# Tuning a minibinder against 2-polyprenyl-6-hydroxyphenyl methylase/3-demethylubiquinone-9 3-methyltransferase

Target sequence: MISKNTICLWYDGTALDAATFYAQTFPDSDVGTVLRAPGDYPAGKQGDVLTVEFTVMGIPCLGLNGGSGVKHNEAFSFQVATDDQAETDRLWNAIVGNGGQENVCGWCKDKWGLSWQITPRVLTAAIANPDPAAAKRAFDAMMGMGKIDIAAIEAALKG

Starting binder: LELRELNVSDDELANYLLYLVLKDLYGSGRKNTTKSTELYTSPEGKAIKERVVELVKTSTGSDEELFEEAKRIVQ

A model of the two together, with the target as the first chain:
């Protein structure tokens, strides 16, 4: 039974591959029920993988093989907090290195076009720093980055 | 256990099969994530993936036999 609230994500035939990648990349993530289509539909045939239940860090998701007519954009993203540079690097490199694409300020896209933010907790705290000048320095440093460099954020805070 | 019935590409089936094998061997959590990272980023892991893709392409046994063969390759 699907959760009462589930994030449905569109894929062009690749929902199982995407769900598998997320489950292997992120903690507390798994592939659940794989449902084959009970009949033909515009994007596929009876027997094809239609939906894949999965979780991303405990968040219930459904991958839908809805066809080629819809593409992901930056209006939706997962923001994943990290605790050190090693974790940040691992997640960033896994996403970008598996057919993904770098973007700015800790953003990237996966192979399927879904947006991710790999956001160290140090960065989140730095932008919310009660000293406005320190927050601005950290923000400006972030604006020059792709993958977040924690040491550079910490240096910016110090001024 | 559904594998061949899924009507997906050999590469996609190999990835899903490897996911199932790693979960069986290491459970869910940090050990699995560490092993998955090694598999997809090291020369040794790439060789394992290639062997599993070949297995998926050529194997004619049951889904259970396919899983057990993939498990032997990973170990």
């Amino acid at each position: 039974m699907i959760s009462k609230n589930t994030i449905c994500l569109w894929y062009d035939g690749t929902a199982l591959d995407a769900a598998t990648f997320y489950a292997q990349t992120f903690p507390d993530s798994d592939v659940g029920t794989v449902l084959r289509a009970p009949g033909d539909y515009p994007a596929g045939k009876q027997g094809d993988v239609l939906t894949v239940e999965f979780t991303v860090m405990g968040i219930p998701c459904l991958g839908l093989n809805g066809g080629s007519g819809v593409k992901h954009n930056e209006a939706f993203s997962f923001q994943v907090a990290t605790d050190d540079q090693a974790e940040t690097d691992r997640l960033w490199n896994a996403i970008v290195g598996n057919g993904g694409q770098e973007n700015v300020c800790g953003w990237c896209k996966d192979k399927w076009g879904l947006s991710w933010q790999i956001t160290p907790r140090v960065l989140t705290a730095a932008i919310a720093n009660p000293d406005p000048a320190a927050a601005k320095r950290a923000f400006d440093a972030m604006m020059g980055m792709g993958k977040i460099d924690i040491a550079a954020i910490e240096a910016a805070l110090k001024g | 256990l559904e594998l061949r019935e899924l009507n997906v590409s050999d590469d996609e089936l190999a990835n899903y099969l490897l996911y199932l094998v790693l979960k069986d061997l290491y459970g869910s959590g940090r050990k699995n994530t560490t092993k998955s990272t090694e598999l997809y980023t090291s020369p040794e892991g790439k060789a394992i993936k290639e062997r599993v893709v070949e297995l998926v392409k050529t194997s004619t046994g049951s889904d259970e036999e396919l899983f057990e063969e993939a498990k032997r390759i990973v170990q």

Every structure and effect described here came from a model's prediction, and none was measured.

## Y19S and Y40T

Y19S with Y40T was predicted to weaken binding sharply. Y19, in the binder's first helix, had rested against target T20, A23, Q24, D30 and V31, hydrogen bonding to D30 and the V31 backbone. Y40, in the second helix, had hydrogen bonded to target Q24. With both rings gone, the model could not place the binder reliably. The starting design remained the baseline.

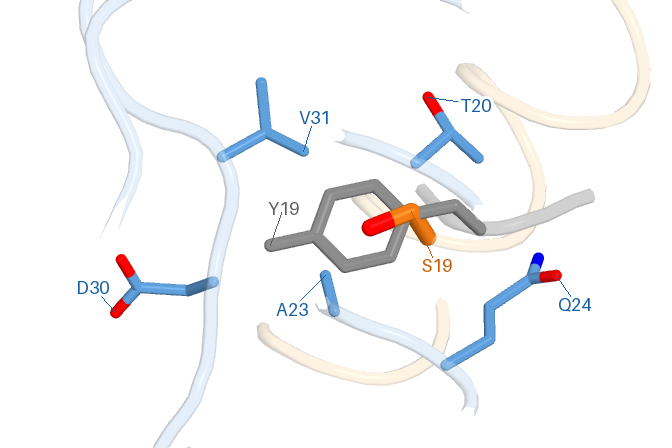
Y19S beside target T20, A23, Q24, D30 and V31, with the old side chain gray, the new one orange and the target's residues blue. Each close-up shows one of several predicted models, with close polar atoms joined by dashes; the discussion ignores those that don't recur across predictions.

## Y16N and S36L

All told, the Y16N and S36L candidate was expected to bind far more weakly, and it was dropped. In the first helix, Y16 had covered the target's hydrophobic L16 and V31, a job poorly suited to a small, polar asparagine. S36, in the second, had only grazed target Q24. No dependable pose emerged, and either substitution could have been responsible.

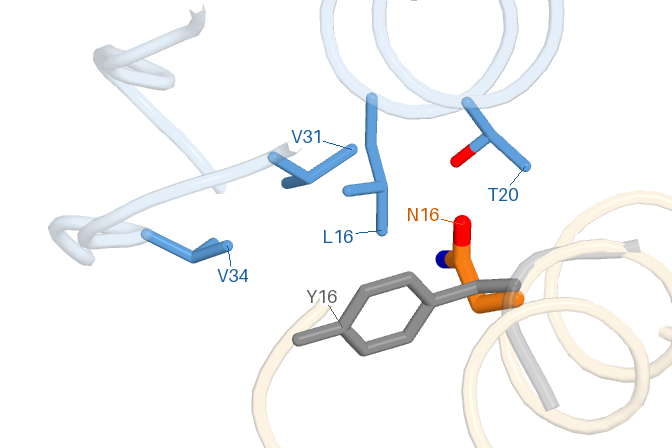
Y16N overlaid on the earlier design's pose, near target L16, T20, V31 and V34.

## E2L and Y19A

E2L with Y19A yielded a binder predicted to grip much less firmly than the baseline. Leucine could not keep the salt bridge from E2, in the binder's opening loop, to target R36, and alanine removed the broadly engaged ring at position 19. The binding arrangement became uncertain, and neither substitution was kept.

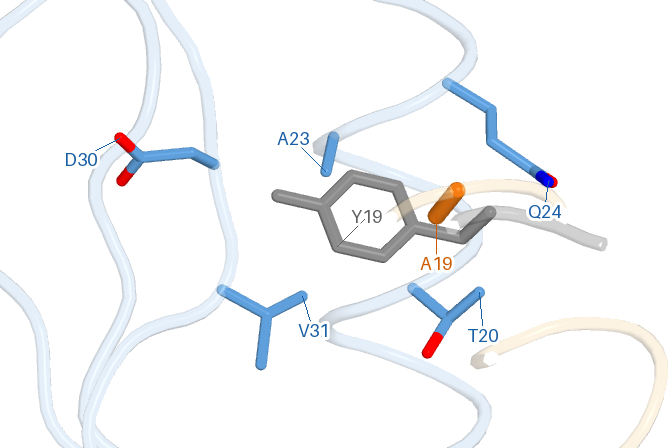
Y19A with target T20, A23, Q24, D30 and V31.

## N7R and E12K

The N7R and E12K candidate looked like a far worse binder in the model and was set aside. In the loop, R7 turned a hydrogen bond with target D48 into a salt bridge and reached target Q46 and G47. K12, in the first helix, lay against target D17 as E12 had.

Positive charges near aspartates would seem helpful. However, binder N15 lost its hydrogen bond to target D17, and binder L6 traded target R36 for V34, so the new charges may have disturbed the surrounding fit.

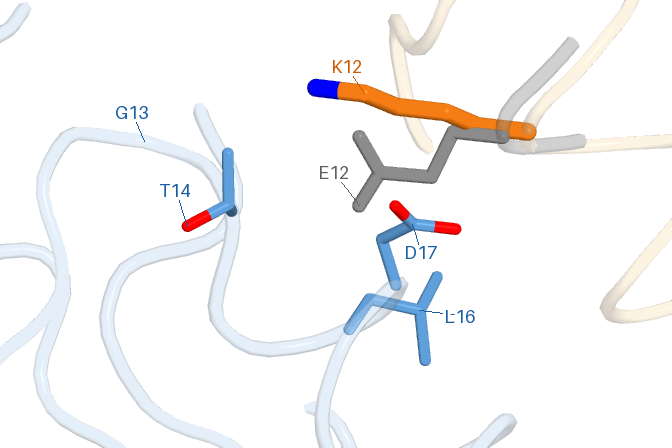
E12K near target G13, T14, L16 and D17.

## E12Y and S36Y

The call for E12Y with S36Y was that predicted binding fell steeply. Bulky rings replaced the glutamate beside target D17 and the small serine near target Q24. Crowding was a possible cause, but the model offered no trustworthy complex in which to check. The baseline stood.

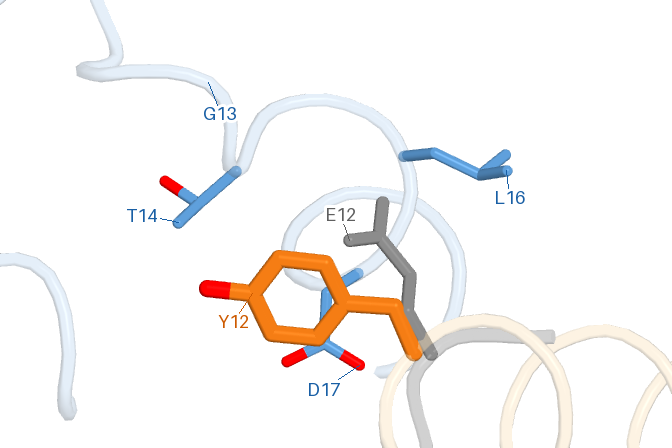
E12Y alongside target G13, T14, L16 and D17.

## R30E and Y40R

When R30E and Y40R were introduced into the baseline, predicted binding improved. Both sat in the second helix, where position 30 made no lasting target contact before or after. Position 40 gave up target Q24 and settled against F21, plausibly because arginine's long, flat-ended side chain suits an aromatic neighbor. The charge reversal at 30 could also have contributed. This candidate became the baseline.

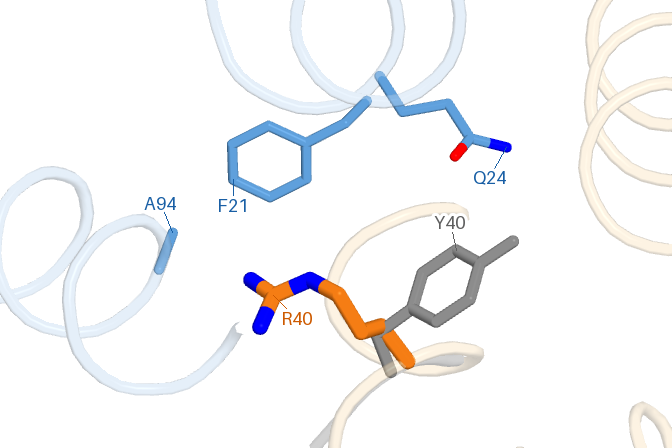
Y40R with target F21, Q24 and A94.

## E5D and L22K

E5D with L22K weakened modelled binding, and neither was carried forward. Loop residue 5 kept its backbone hydrogen bond to target R36, and position 22 in the first helix still only brushed target Q24. Binder T33 gained contact with target T25, while binder S36 lost its packing against Q24. These small shifts did not clearly explain the decline.

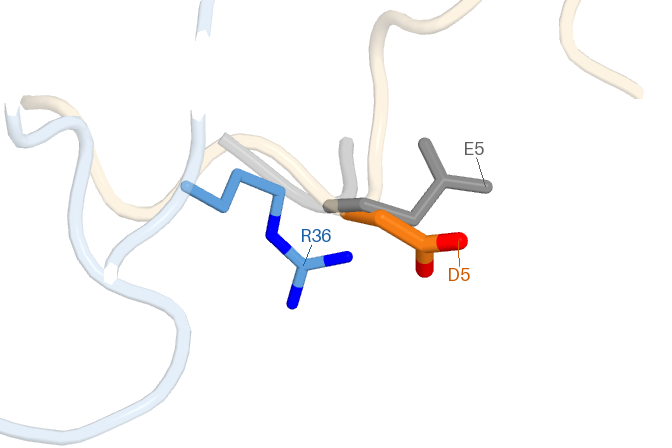
E5D next to target R36.

## N15H and T33R

Overall, the N15H and T33R candidate was predicted to bind more strongly, and it became the baseline. In the first helix, N15 had hydrogen bonded to target D17. Histidine kept that bond, added another to target Q24, and laid its ring against D17, T20 and F21.

In the second helix, T33 had hardly reached the target, whereas R33 stretched across target T25, F26 and P27, despite the like charge of target R90 nearby. Binder E12 also gained hydrogen bonds to the backbone of target L16 and D17. The broader contact probably helped, though the credit belonged to the pair.

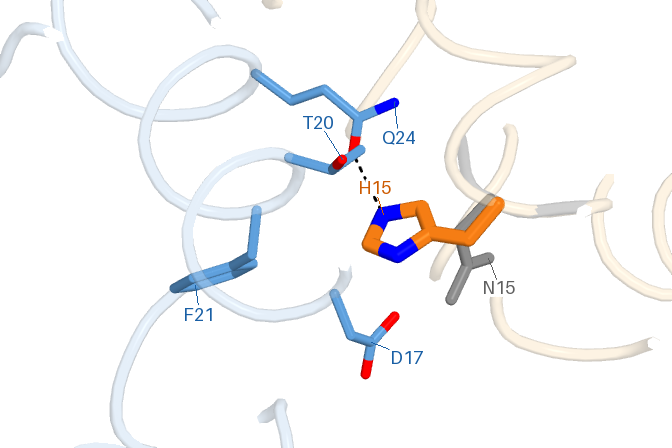
N15H among target D17, T20, F21 and Q24.

## E2Q and Y19F

E2Q with Y19F gave a binder expected to grip about as firmly as the baseline, which stayed in place. Q2 lost the salt bridge to target R36, although binder E5 gained contact there. F19 lost tyrosine's hydrogen bonds but still lay against target T20, A23, Q24 and V31. This suggested that the ring mattered more than its hydroxyl, and that the salt bridge was dispensable.

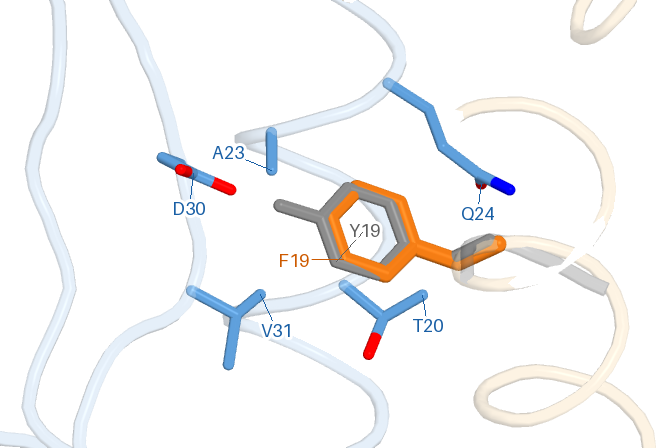
Y19F with target T20, A23, Q24, D30 and V31.

## R33M and R40K

In the prediction, R33M with R40K looked like a much poorer binder and was discarded. M33 escaped the like charge of target R90 and kept F26 and P27, but lost T25. In the current baseline, R40 rested on target A94 and N98, while K40 instead hydrogen bonded to target Q24. Positive charge alone did not seem to reproduce arginine's fit.

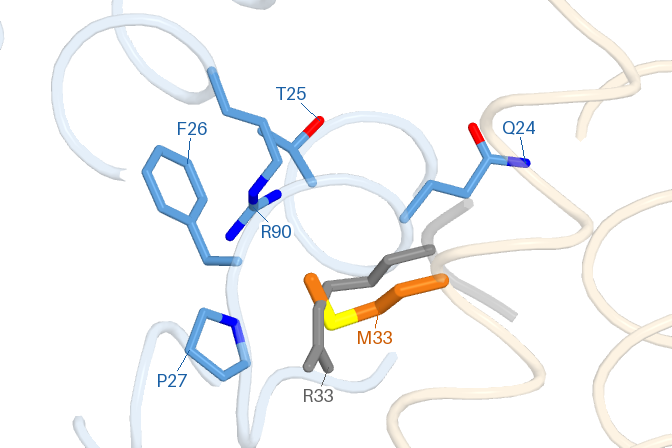
R33M near target Q24, T25, F26, P27 and R90.

## E12P and R40K

For E12P with R40K, the computed verdict was that binding was well down, so the baseline held. Proline, which can also strain a helix, still touched target D17 but lost E12's hydrogen bonds to the backbone of target L16 and D17. K40 left target A94 and N98 and only skimmed F21, Q24 and T25. Binder L6, V8 and H15 shed contacts too.

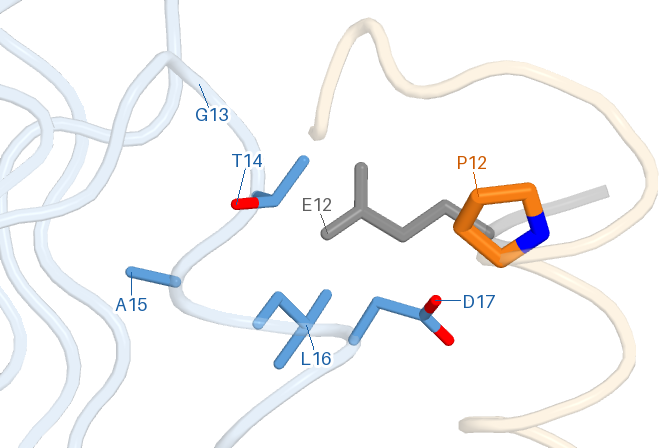
E12P beside target G13, T14, A15, L16 and D17.

## Y16A and Y19E

Introducing Y16A and Y19E greatly weakened predicted binding, and both were rejected. The two tyrosines, a helical turn apart, had together covered a patch running from target L16 to V31. Alanine offered little surface in return, and glutamate risked repulsion from target D30. The model found no convincing way to dock this candidate.

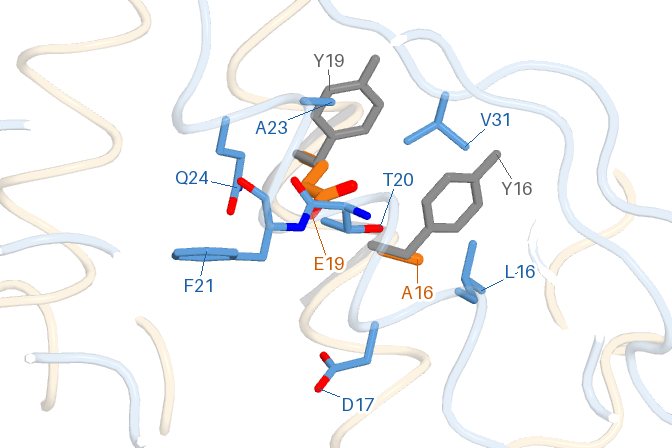
Y19E and Y16A overlaid on the earlier design's pose, with target L16, D17, T20, F21, A23, Q24 and V31.

## E12N and R40I

E12N with R40I was predicted to cut binding substantially and was not kept. Asparagine, shorter and uncharged, stayed against target D17 without glutamate's bonds to the target backbone. Isoleucine, seemingly too short for target A94 and N98, made only glancing contact with Q24. Binder V8, Y16 and R33 also lost contacts, suggesting a general loosening.

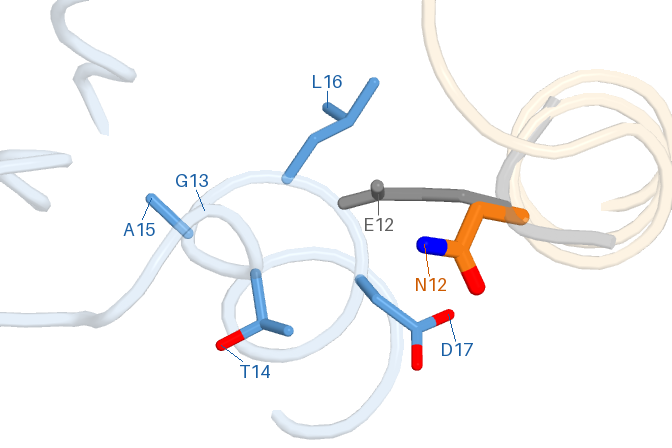
E12N near target G13, T14, A15, L16 and D17.

## E12L and R40S

On balance, the E12L and R40S candidate bound far more weakly in the model, leaving the baseline unchanged. Leucine preserved the packing on target L16 and D17, but its side chain could not hydrogen bond to their backbone. Serine at 40 had no consistent contact with the target. Filling the space at 12 may not have been enough, although the loss of R40 clouded that reading.

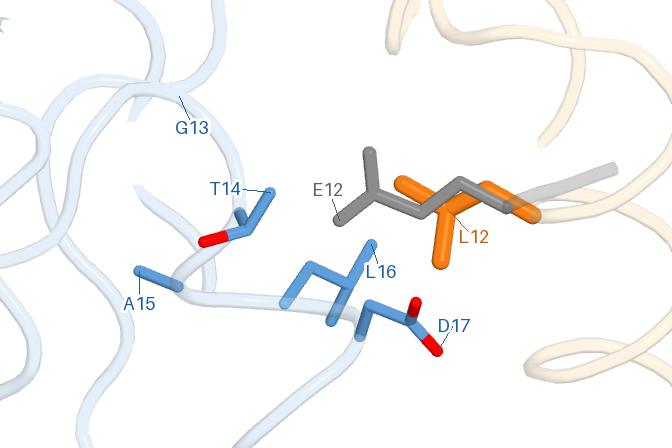
E12L with target G13, T14, A15, L16 and D17.

## V8I and R40F

V8I with R40F produced a binder with a much looser predicted grip, and it was dropped. V8, in the loop, had sat against target V49, yet the larger isoleucine only grazed V49 and L16. F40 leaned on target Q24, as the original tyrosine had, and left A94 and N98. Extra hydrophobic character apparently did not make up for the altered fit.

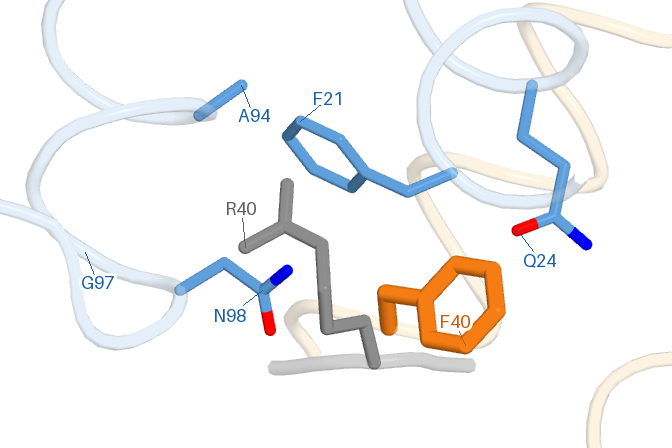
R40F among target F21, Q24, A94, G97 and N98.

## Y19E and S36T

The Y19E and S36T candidate came out of the model as a far worse binder and was passed over. T36 met target Q24 just as serine had. E19 still touched target T20, A23 and Q24, but lost V31 and both hydrogen bonds, and placed a negative charge near target D30. Binder E12 also let go of target L16. The glutamate seemed the likelier cause.

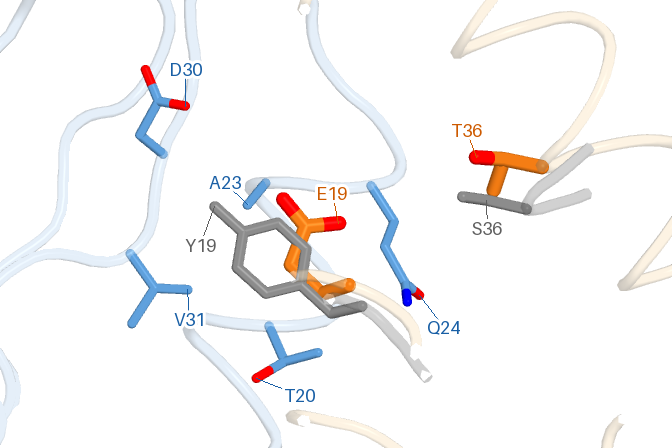
Y19E and S36T with target T20, A23, Q24, D30 and V31.

## Y19P and R33K

The forecast for Y19P with R33K was that binding dropped heavily, so neither was adopted. Proline removed the ring at 19 and put a likely kink into the first helix. Lysine kept the charge of R33, which had spanned target T25, F26 and P27. With no reliable pose, its own effect could not be judged.

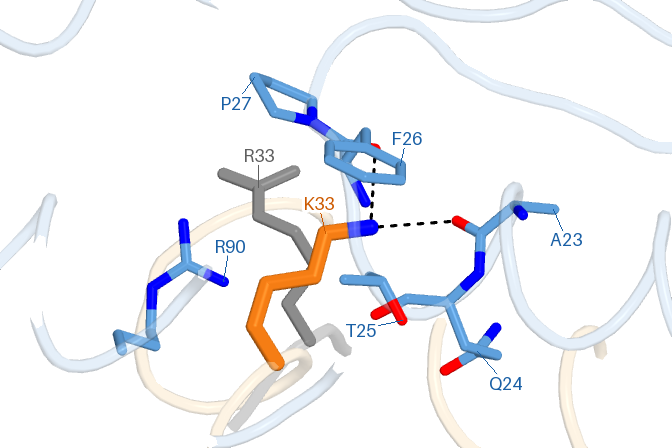
R33K near target A23, Q24, T25, F26, P27 and R90.

## S36A and L39I

With S36A and L39I added to the baseline, predicted binding improved, and both were kept. In the second helix, A36 lay against target Q24 as serine had, and position 39 still made no persistent target contact. Binder R33 gained Q24, while binder Y16 lost target V31. Alanine may have steadied the helix, but the contacts alone did not account for the gain.

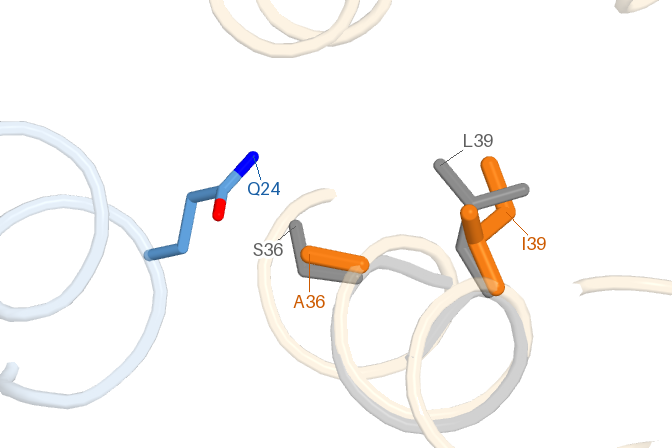
S36A and L39I with target Q24.

## What the target wants from a binder

That last candidate was the best overall. It carried N15H, R30E, T33R, S36A, L39I and Y40R, had a confidently modelled interface, and was predicted to bind far better than the starting design.

Final binder: LELRELNVSDDELAHYLLYLVLKDLYGSGEKNRTKATEIRTSPEGKAIKERVVELVKTSTGSDEELFEEAKRIVQ

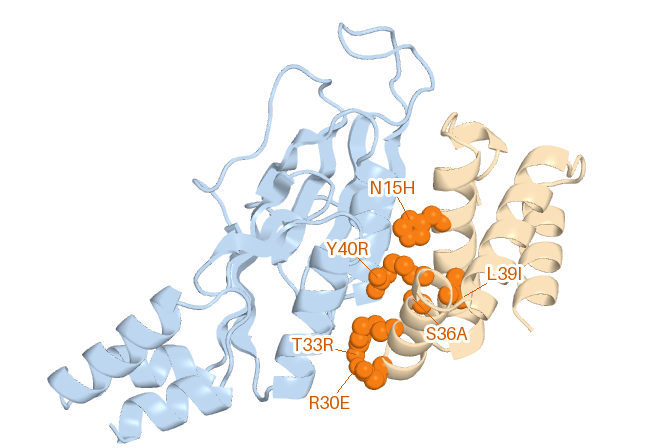
The whole final complex, with the target pale blue, the binder pale orange and the side chains that differ from the start as orange spheres.

The predictions favored a first helix with an aromatic ring at 19, tyrosine or phenylalanine, over target T20, A23, Q24 and V31. Alongside it they favored histidine at 15 bridging target D17 and Q24, tyrosine at 16 on target L16, and glutamate at 12 bonding to the backbone of target L16 and D17. Binder K23 paired with target D30, while the opening loop rested L6 and V8 on target V49 and bonded N7 to target D48.

In the second helix, they favored arginine at 33 across target Q24, F26 and P27, a small residue at 36 against Q24, and arginine at 40 reaching target F21, A94 and N98.

The predictions argued against small, acidic or proline residues at 19, removing the ring at 16, bulk at 36, and replacing E12 or R40, even with lysine. Because substitutions always came in pairs, these preferences remained inferences, best supported at positions 12, 19 and 40, where the pattern recurred with different partners.